Engineer: The target is large ribosomal subunit protein uL14 from Ehrlichia chaffeensis: MIQKNTLLDVADNSGARKVLCIGLLNGKKSASVGDVIVVSTKLITPRGKVSKGKVYKAVIVRVKKAVRRLDGSVIKFSSNAVVLINDQGDPLGTRVFGPIKKLPFGLFSKVMSLAVEVL

The starting nanobody is: EVQLVESGGGLVQAGGSLRLFCAASGFTFEDSFIAWLRQAPGKRREWVATIFTNGLTVYADSVKDRFTISRDNAKNTVSLQMNSLKPEDTAIYFCARAKDESDWDTVEGMDYWGQGTQVTVSS

Here is the predicted structure of the unmutated complex.
Amino acid sequence: MIQKNTLLDVADNSGARKVLCIGLLNGKKSASVGDVIVVSTKLITPRGKVSKGKVYKAVIVRVKKAVRRLDGSVIKFSSNAVVLINDQGDPLGTRVFGPIKKLPFGLFSKVMSLAVEVL
Amino acid sequence: EVQLVESGGGLVQAGGSLRLFCAASGFTFEDSFIAWLRQAPGKRREWVATIFTNGLTVYADSVKDRFTISRDNAKNTVSLQMNSLKPEDTAIYFCARAKDESDWDTVEGMDYWGQGTQVTVSS
Repeated sequence: MIQKNTLLDVADNSGARKVLCIGLLNGKKSASVGDVIVVSTKLITPRGKVSKGKVYKAVIVRVKKAVRRLDGSVIKFSSNAVVLINDQGDPLGTRVFGPIKKLPFGLFSKVMSLAVEVL
Repeated sequence: EVQLVESGGGLVQAGGSLRLFCAASGFTFEDSFIAWLRQAPGKRREWVATIFTNGLTVYADSVKDRFTISRDNAKNTVSLQMNSLKPEDTAIYFCARAKDESDWDTVEGMDYWGQGTQVTVSS
């Protein structure tokens, strides 16, 4: 589960490499895959679409904690990761790296379309 | 000297609209997170909305889709457009600056406050 002050990897080519969770939405105390969080950029690449120390919305696409699927199977990722999004839920970048967990139906379709593998 | 001065409060009928303004001075406005909070009679002060340096906005569930926070860095102002007002929106509204990125949606996270402006929504 992701909480305030959790450091996360970025699974897109937005230019952000590490972000800090500085807030959860809708009064939540923790977040997981498919939730939108507020993040601050902590490590960036120089020519990316984002600036260091700026605030963005992001959707969580990978978590290290086990996630139980409907068929009873369990998946875990090696890292916690997000994709940076705009207010419409569209990715800021143009690519999504690595596998992501399937996101809620009808949401984040563009994020999932950019992923090579959706689990 | 850090100053935040609210204006635009008043009496309005339920269902109506009102726009609040906050004039800021004495700090690097474009680098600051600015919030609106409110205090209804007999209630604790509660967070309403925050606008971040890049224009990103976040709202409390109770005002989402009715209120819009915006900023004008050229004029050092923040505004709160309040639509579809309800009697429960009656409160003193405060403009405040967040200390840092840690607590931008709590009373304790604010280091400077305006004097407040009264909004009264009659039924």

Analyst: All structures and outcomes here come from computed predictions, not from measurements.

Engineer: Numbering sequentially along each chain, what does F52L do in the binder's CDR2?

Analyst: It ranks far worse than the parent sequence. Phe52 rests against the target's Val55, and with leucine the binder has no reliably predicted pose. Leucine is still hydrophobic, so the loss suggests that this strand needs the ring's broad face or reach.

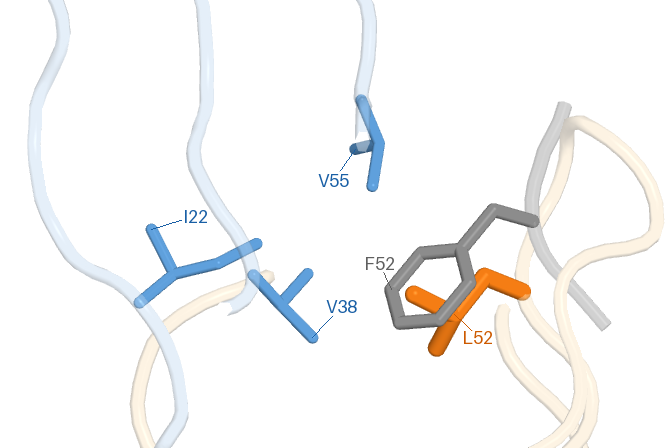
F52L, with the old side chain gray, the new one orange, and target Ile22, Val38 and Val55 blue. Each close-up shows one of several predicted models, with close polar atoms joined by dashes; the discussion ignores those that don't recur across predictions.

Engineer: What about N54M in the same loop?

Analyst: That variant underperforms in silico. Asn54 hydrogen-bonds to the backbone of target Val55, whereas the methionine variant cannot be placed with confidence. The longer side chain may be hard to accommodate, so this does not establish that the bond itself matters.

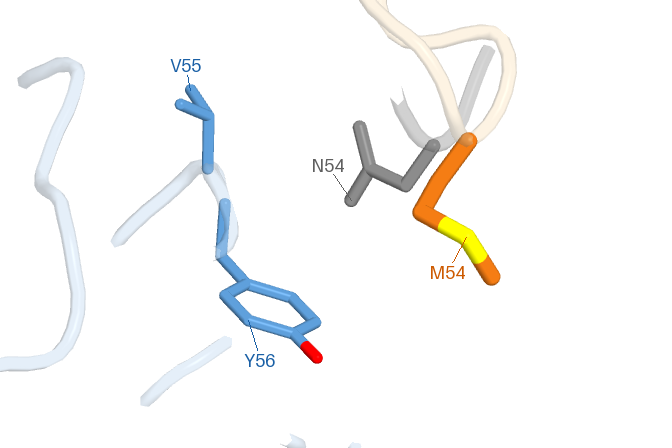
N54M beside target Val55 and Tyr56.

Engineer: How does F33M fare in CDR1?

Analyst: The calculation strongly disfavors it. Phe33 is another ring lying against target Val55, and methionine leaves the docking uncertain. A flexible chain probably covers that valine less well than a rigid ring.

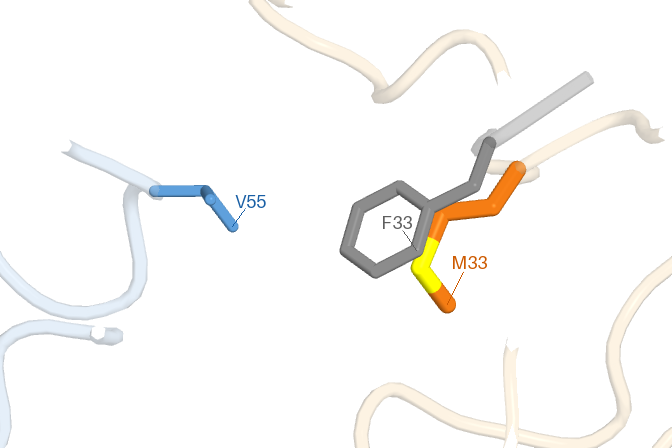
F33M with target Val55.

Engineer: And N54V, back in CDR2?

Analyst: It ranks far worse. No dependable pose remains to replace the one in which Asn54 bonds to the target's Val55 backbone. Valine branches close to its own backbone, which could crowd the loop where it meets the strand.

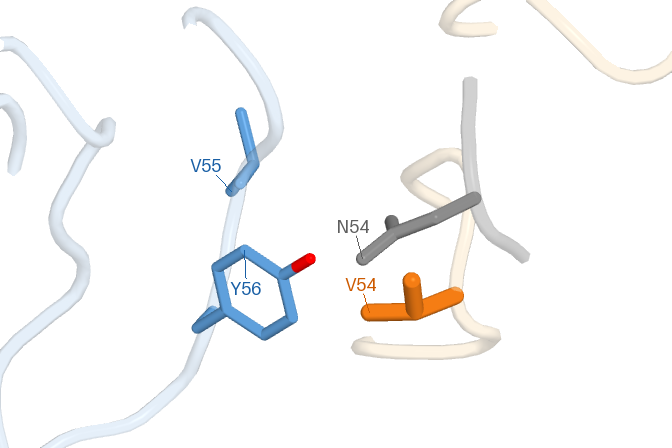
N54V near target Val55 and Tyr56.

Engineer: What happens with L56W in that loop?

Analyst: The variant underperforms by a wide margin. Leu56 nestles against target Val55, Tyr56 and Lys57, but with tryptophan the prediction settles on no clear arrangement. The double ring may be too bulky for that space.

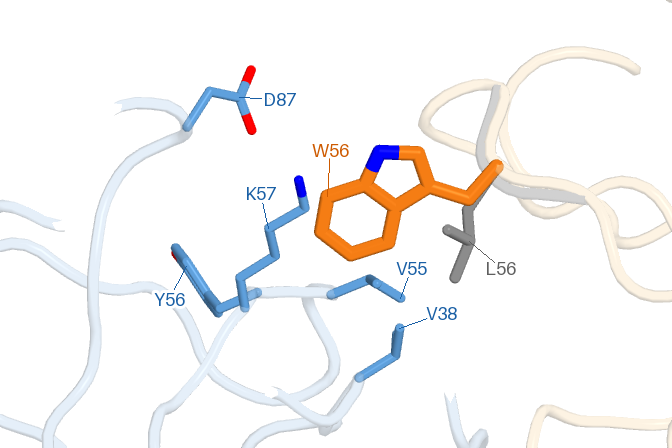
L56W, with the old binder laid onto the new pose, near target Val38, Val55, Tyr56 and Lys57.

Engineer: And the smaller side chain of L56A?

Analyst: That also ranks far worse, again without a trustworthy pose. Alanine presumably cannot reach the strand surface that leucine covers. Together, the two mutations suggest a need for a medium-sized hydrophobic residue.

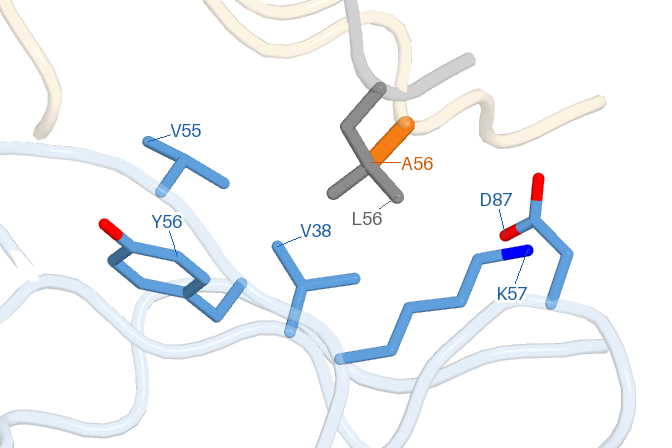
L56A among target Val38, Val55, Tyr56 and Lys57.

Engineer: Moving to CDR3, what does D103E do?

Analyst: It ranks about the same, so the parent sequence stays. Asp103 forms a salt bridge with target Lys4. The longer glutamate keeps the charge but finds no steady partner, and binder Trp104 loses its contact with target Val38. Neither interaction appears essential.

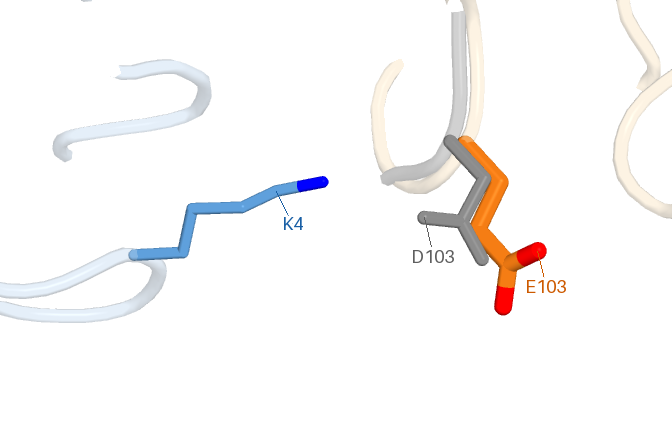
D103E with target Lys4.

Engineer: How about E101T, nearby?

Analyst: It is heavily disfavored by the calculation. Glu101 lies against target Ile22, hydrogen-bonds to Ser40 and pairs its charge with Lys42. With threonine, no convincing complex emerges. A short, neutral side chain likely lacks both the reach and the charge this patch calls for.

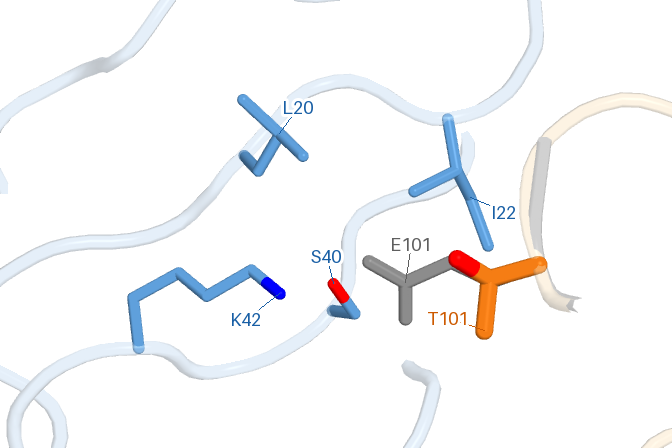
E101T facing target Leu20, Ile22, Ser40 and Lys42.

Engineer: What does S102L do, one position along?

Analyst: It outperforms the parent sequence in silico and is carried forward. Leucine keeps serine's backbone hydrogen bond to target Lys4 and adds packing against Asn5 and Ile22. Elsewhere, binder Phe33, Asn54 and Val58 gain packing with target Ile22, Val55 and Leu25, respectively. The binder's Asp103 gives up its salt bridge, and its Trp104 leaves target Val38. The benefit may come from covering more nonpolar surface, from the wider resettling, or from both.

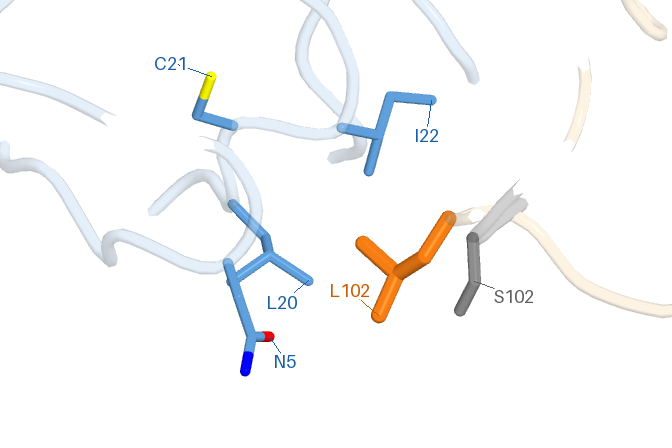
S102L alongside target Asn5, Leu20, Cys21 and Ile22.

Engineer: What about T53N in CDR2?

Analyst: This variant ranks better and becomes the parent sequence. Thr53 only grazes target Lys54 and Val55. Asparagine hydrogen-bonds to the backbone of target Gly53 and leans on Lys54. Its amide extends farther than threonine's hydroxyl, which plausibly brings the strand's backbone within reach.

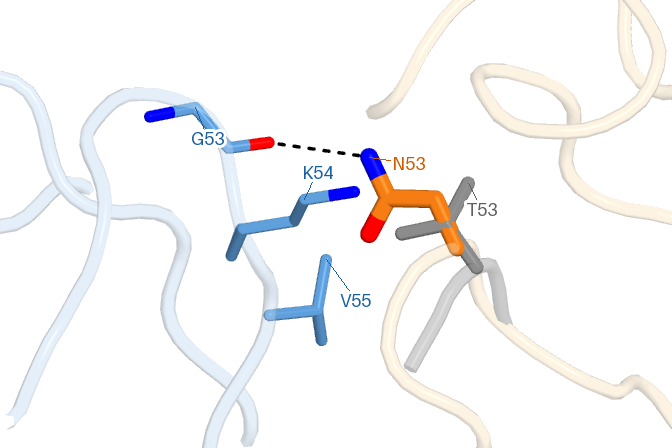
T53N beside target Gly53, Lys54 and Val55.

Engineer: And E30D in CDR1?

Analyst: The calculation slightly favors it, and it is kept. Either acid merely brushes target Lys54. However, binder Asp31 gains a salt bridge to that lysine, and binder Asn53 adds a hydrogen bond to the backbone of target Val55. The small benefit seems indirect, perhaps reflecting how the loops settle.

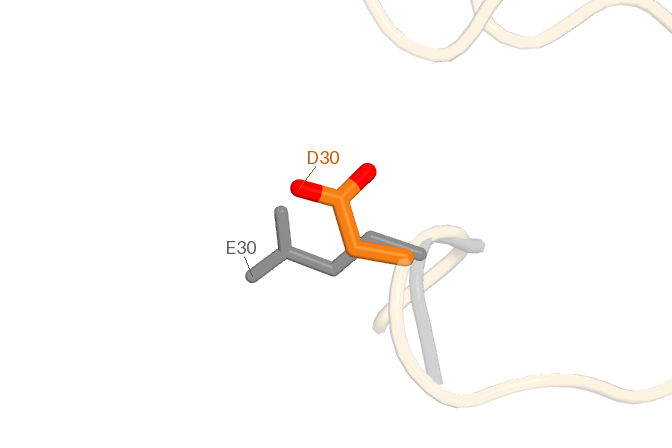
E30D, with no target residue close enough to be drawn.

Engineer: How does N53W fare in CDR2?

Analyst: It ranks far worse. Asn53 bonds to the backbone of target Gly53 and Val55 while touching Lys54, and tryptophan leaves the binder without a credible placement. A large ring probably cannot fit there or reproduce the compact amide's bonds.

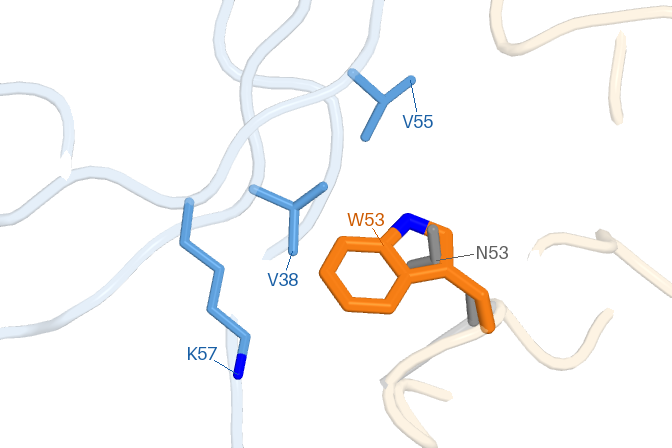
N53W, with the old binder laid onto the new pose, near target Val38, Val55 and Lys57.

Engineer: What about N54A, next door?

Analyst: It ranks slightly better and joins the parent sequence. Asn54 contacts target Lys54 and Val55 and bonds to the latter's backbone, while alanine retains only the Lys54 contact. The bond therefore looks dispensable here. Small size may be what methionine and valine lack, although those variants come from an earlier parent sequence.

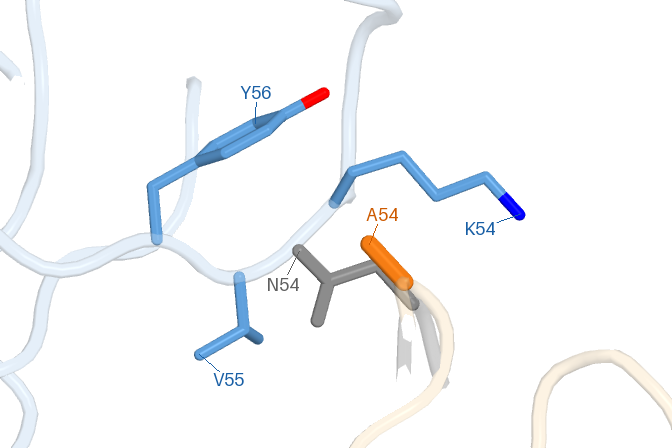
N54A with target Lys54, Val55 and Tyr56.

Engineer: What does W104K do in CDR3?

Analyst: The variant underperforms badly in silico. Trp104 hydrogen-bonds to the backbone of target Ile22 and covers Ile22 and Gly23, whereas lysine yields no reliable pose. Glycine leaves the backbone exposed to a flat ring, a fit that a flexible, charged chain is unlikely to match.

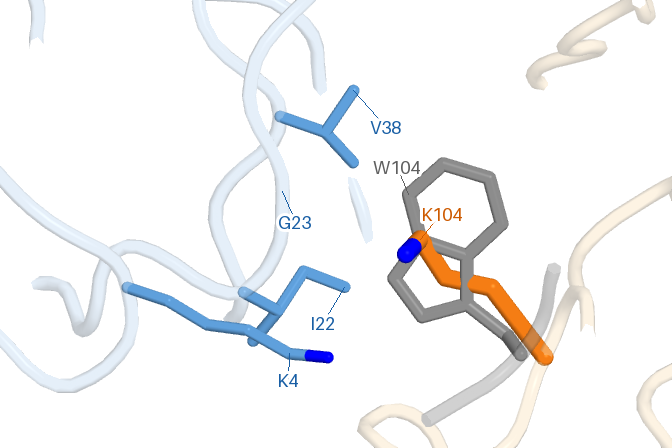
W104K near target Lys4, Ile22, Gly23 and Val38.

Engineer: How does L56W fare in the current parent sequence's CDR2?

Analyst: Once again it ranks far worse. Leu56 now sits against target Val38, Tyr56 and Lys57, and tryptophan still makes the docking uncertain. The intervening mutations apparently open no room for it.

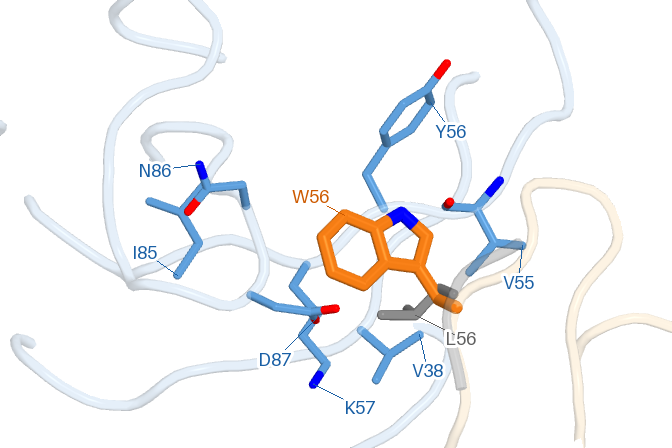
L56W among target residues including Val38, Val55, Tyr56 and Lys57.

Engineer: And F33L in CDR1?

Analyst: It is disfavored by the calculation. Phenylalanine reaches target Val55, but leucine holds no consistent contact, and binder Trp104 also loses its packing against target Gly23. Since methionine underperforms here too, hydrophobic character alone seems insufficient.

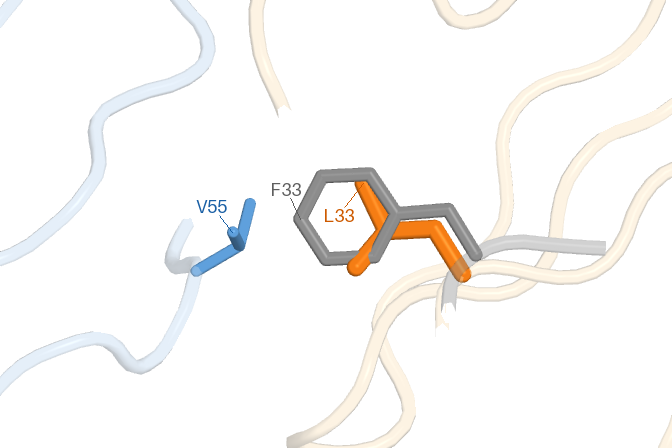
F33L beside target Val55.

Engineer: What happens with L102Y in CDR3?

Analyst: It ranks worse. Tyrosine preserves the backbone bond to target Lys4 and the contact with Asn5, but loses Ile22. Binder Trp104 again loses target Gly23. The long aromatic side chain may sit awkwardly where leucine fits.

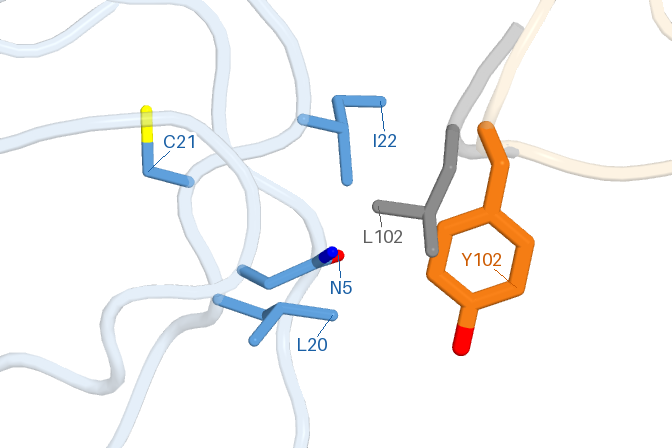
L102Y with target Asn5, Leu20, Cys21 and Ile22.

Engineer: And L102H?

Analyst: The ranking is essentially unchanged, and leucine stays. Histidine loses leucine's packing and backbone bond, only skimming target Asn5 and Leu20. Binder Trp104 loses target Gly23, while binder Asp103 regains its salt bridge to target Lys4. That may compensate, but the contacts do not fully explain the tie.

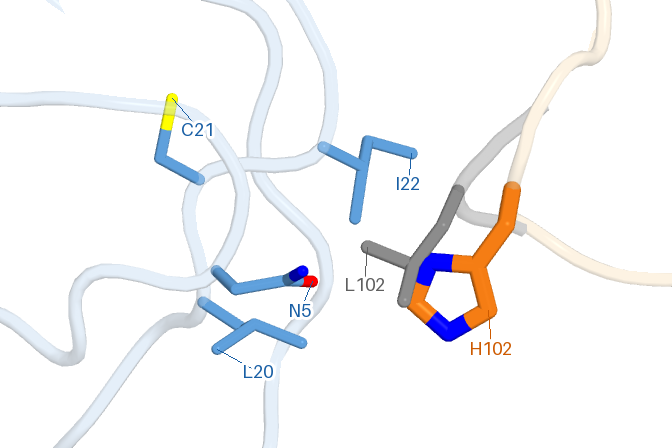
L102H near target Asn5, Leu20, Cys21 and Ile22.

Engineer: Which design is best overall?

Analyst: The one carrying E30D, T53N, N54A and S102L ranks far better than the start and has a confidently predicted interface. Its sequence is: EVQLVESGGGLVQAGGSLRLFCAASGFTFDDSFIAWLRQAPGKRREWVATIFNAGLTVYADSVKDRFTISRDNAKNTVSLQMNSLKPEDTAIYFCARAKDELDWDTVEGMDYWGQGTQVTVSS

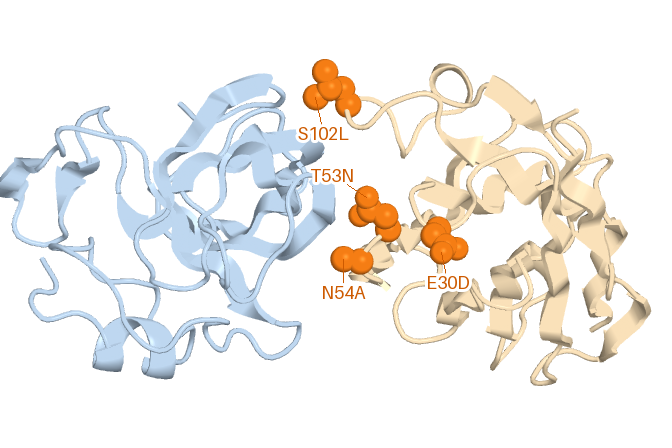
The whole final complex, with the target pale blue, the binder pale orange and side chains that differ from the start as orange spheres.

Engineer: What does this target want from a binder?

Analyst: The predictions favor hydrophobic cover around target Val55 and Val38, supplied by phenylalanines at binder positions 33 and 52 and leucine at 56. Along the target's Gly53 to Val55 stretch, they prefer a backbone-bonding asparagine at binder position 53 and a small residue at 54. Aspartate at 30 is slightly favored, possibly by helping binder Asp31 pair with target Lys54.

Around target Ile22, they favor binder Glu101, which reaches target Ser40 and Lys42, and binder Trp104, which combines a flat surface with a hydrogen bond. At binder position 102, leucine ranks above serine and tyrosine, with histidine about level, while 103 accepts either acid.

The predictions argue against replacing the binder's rings at 33, 52 and 104 with nonaromatic chains, putting a short, neutral residue at 101, adding bulk at 53 or 54, or making 56 much larger or smaller.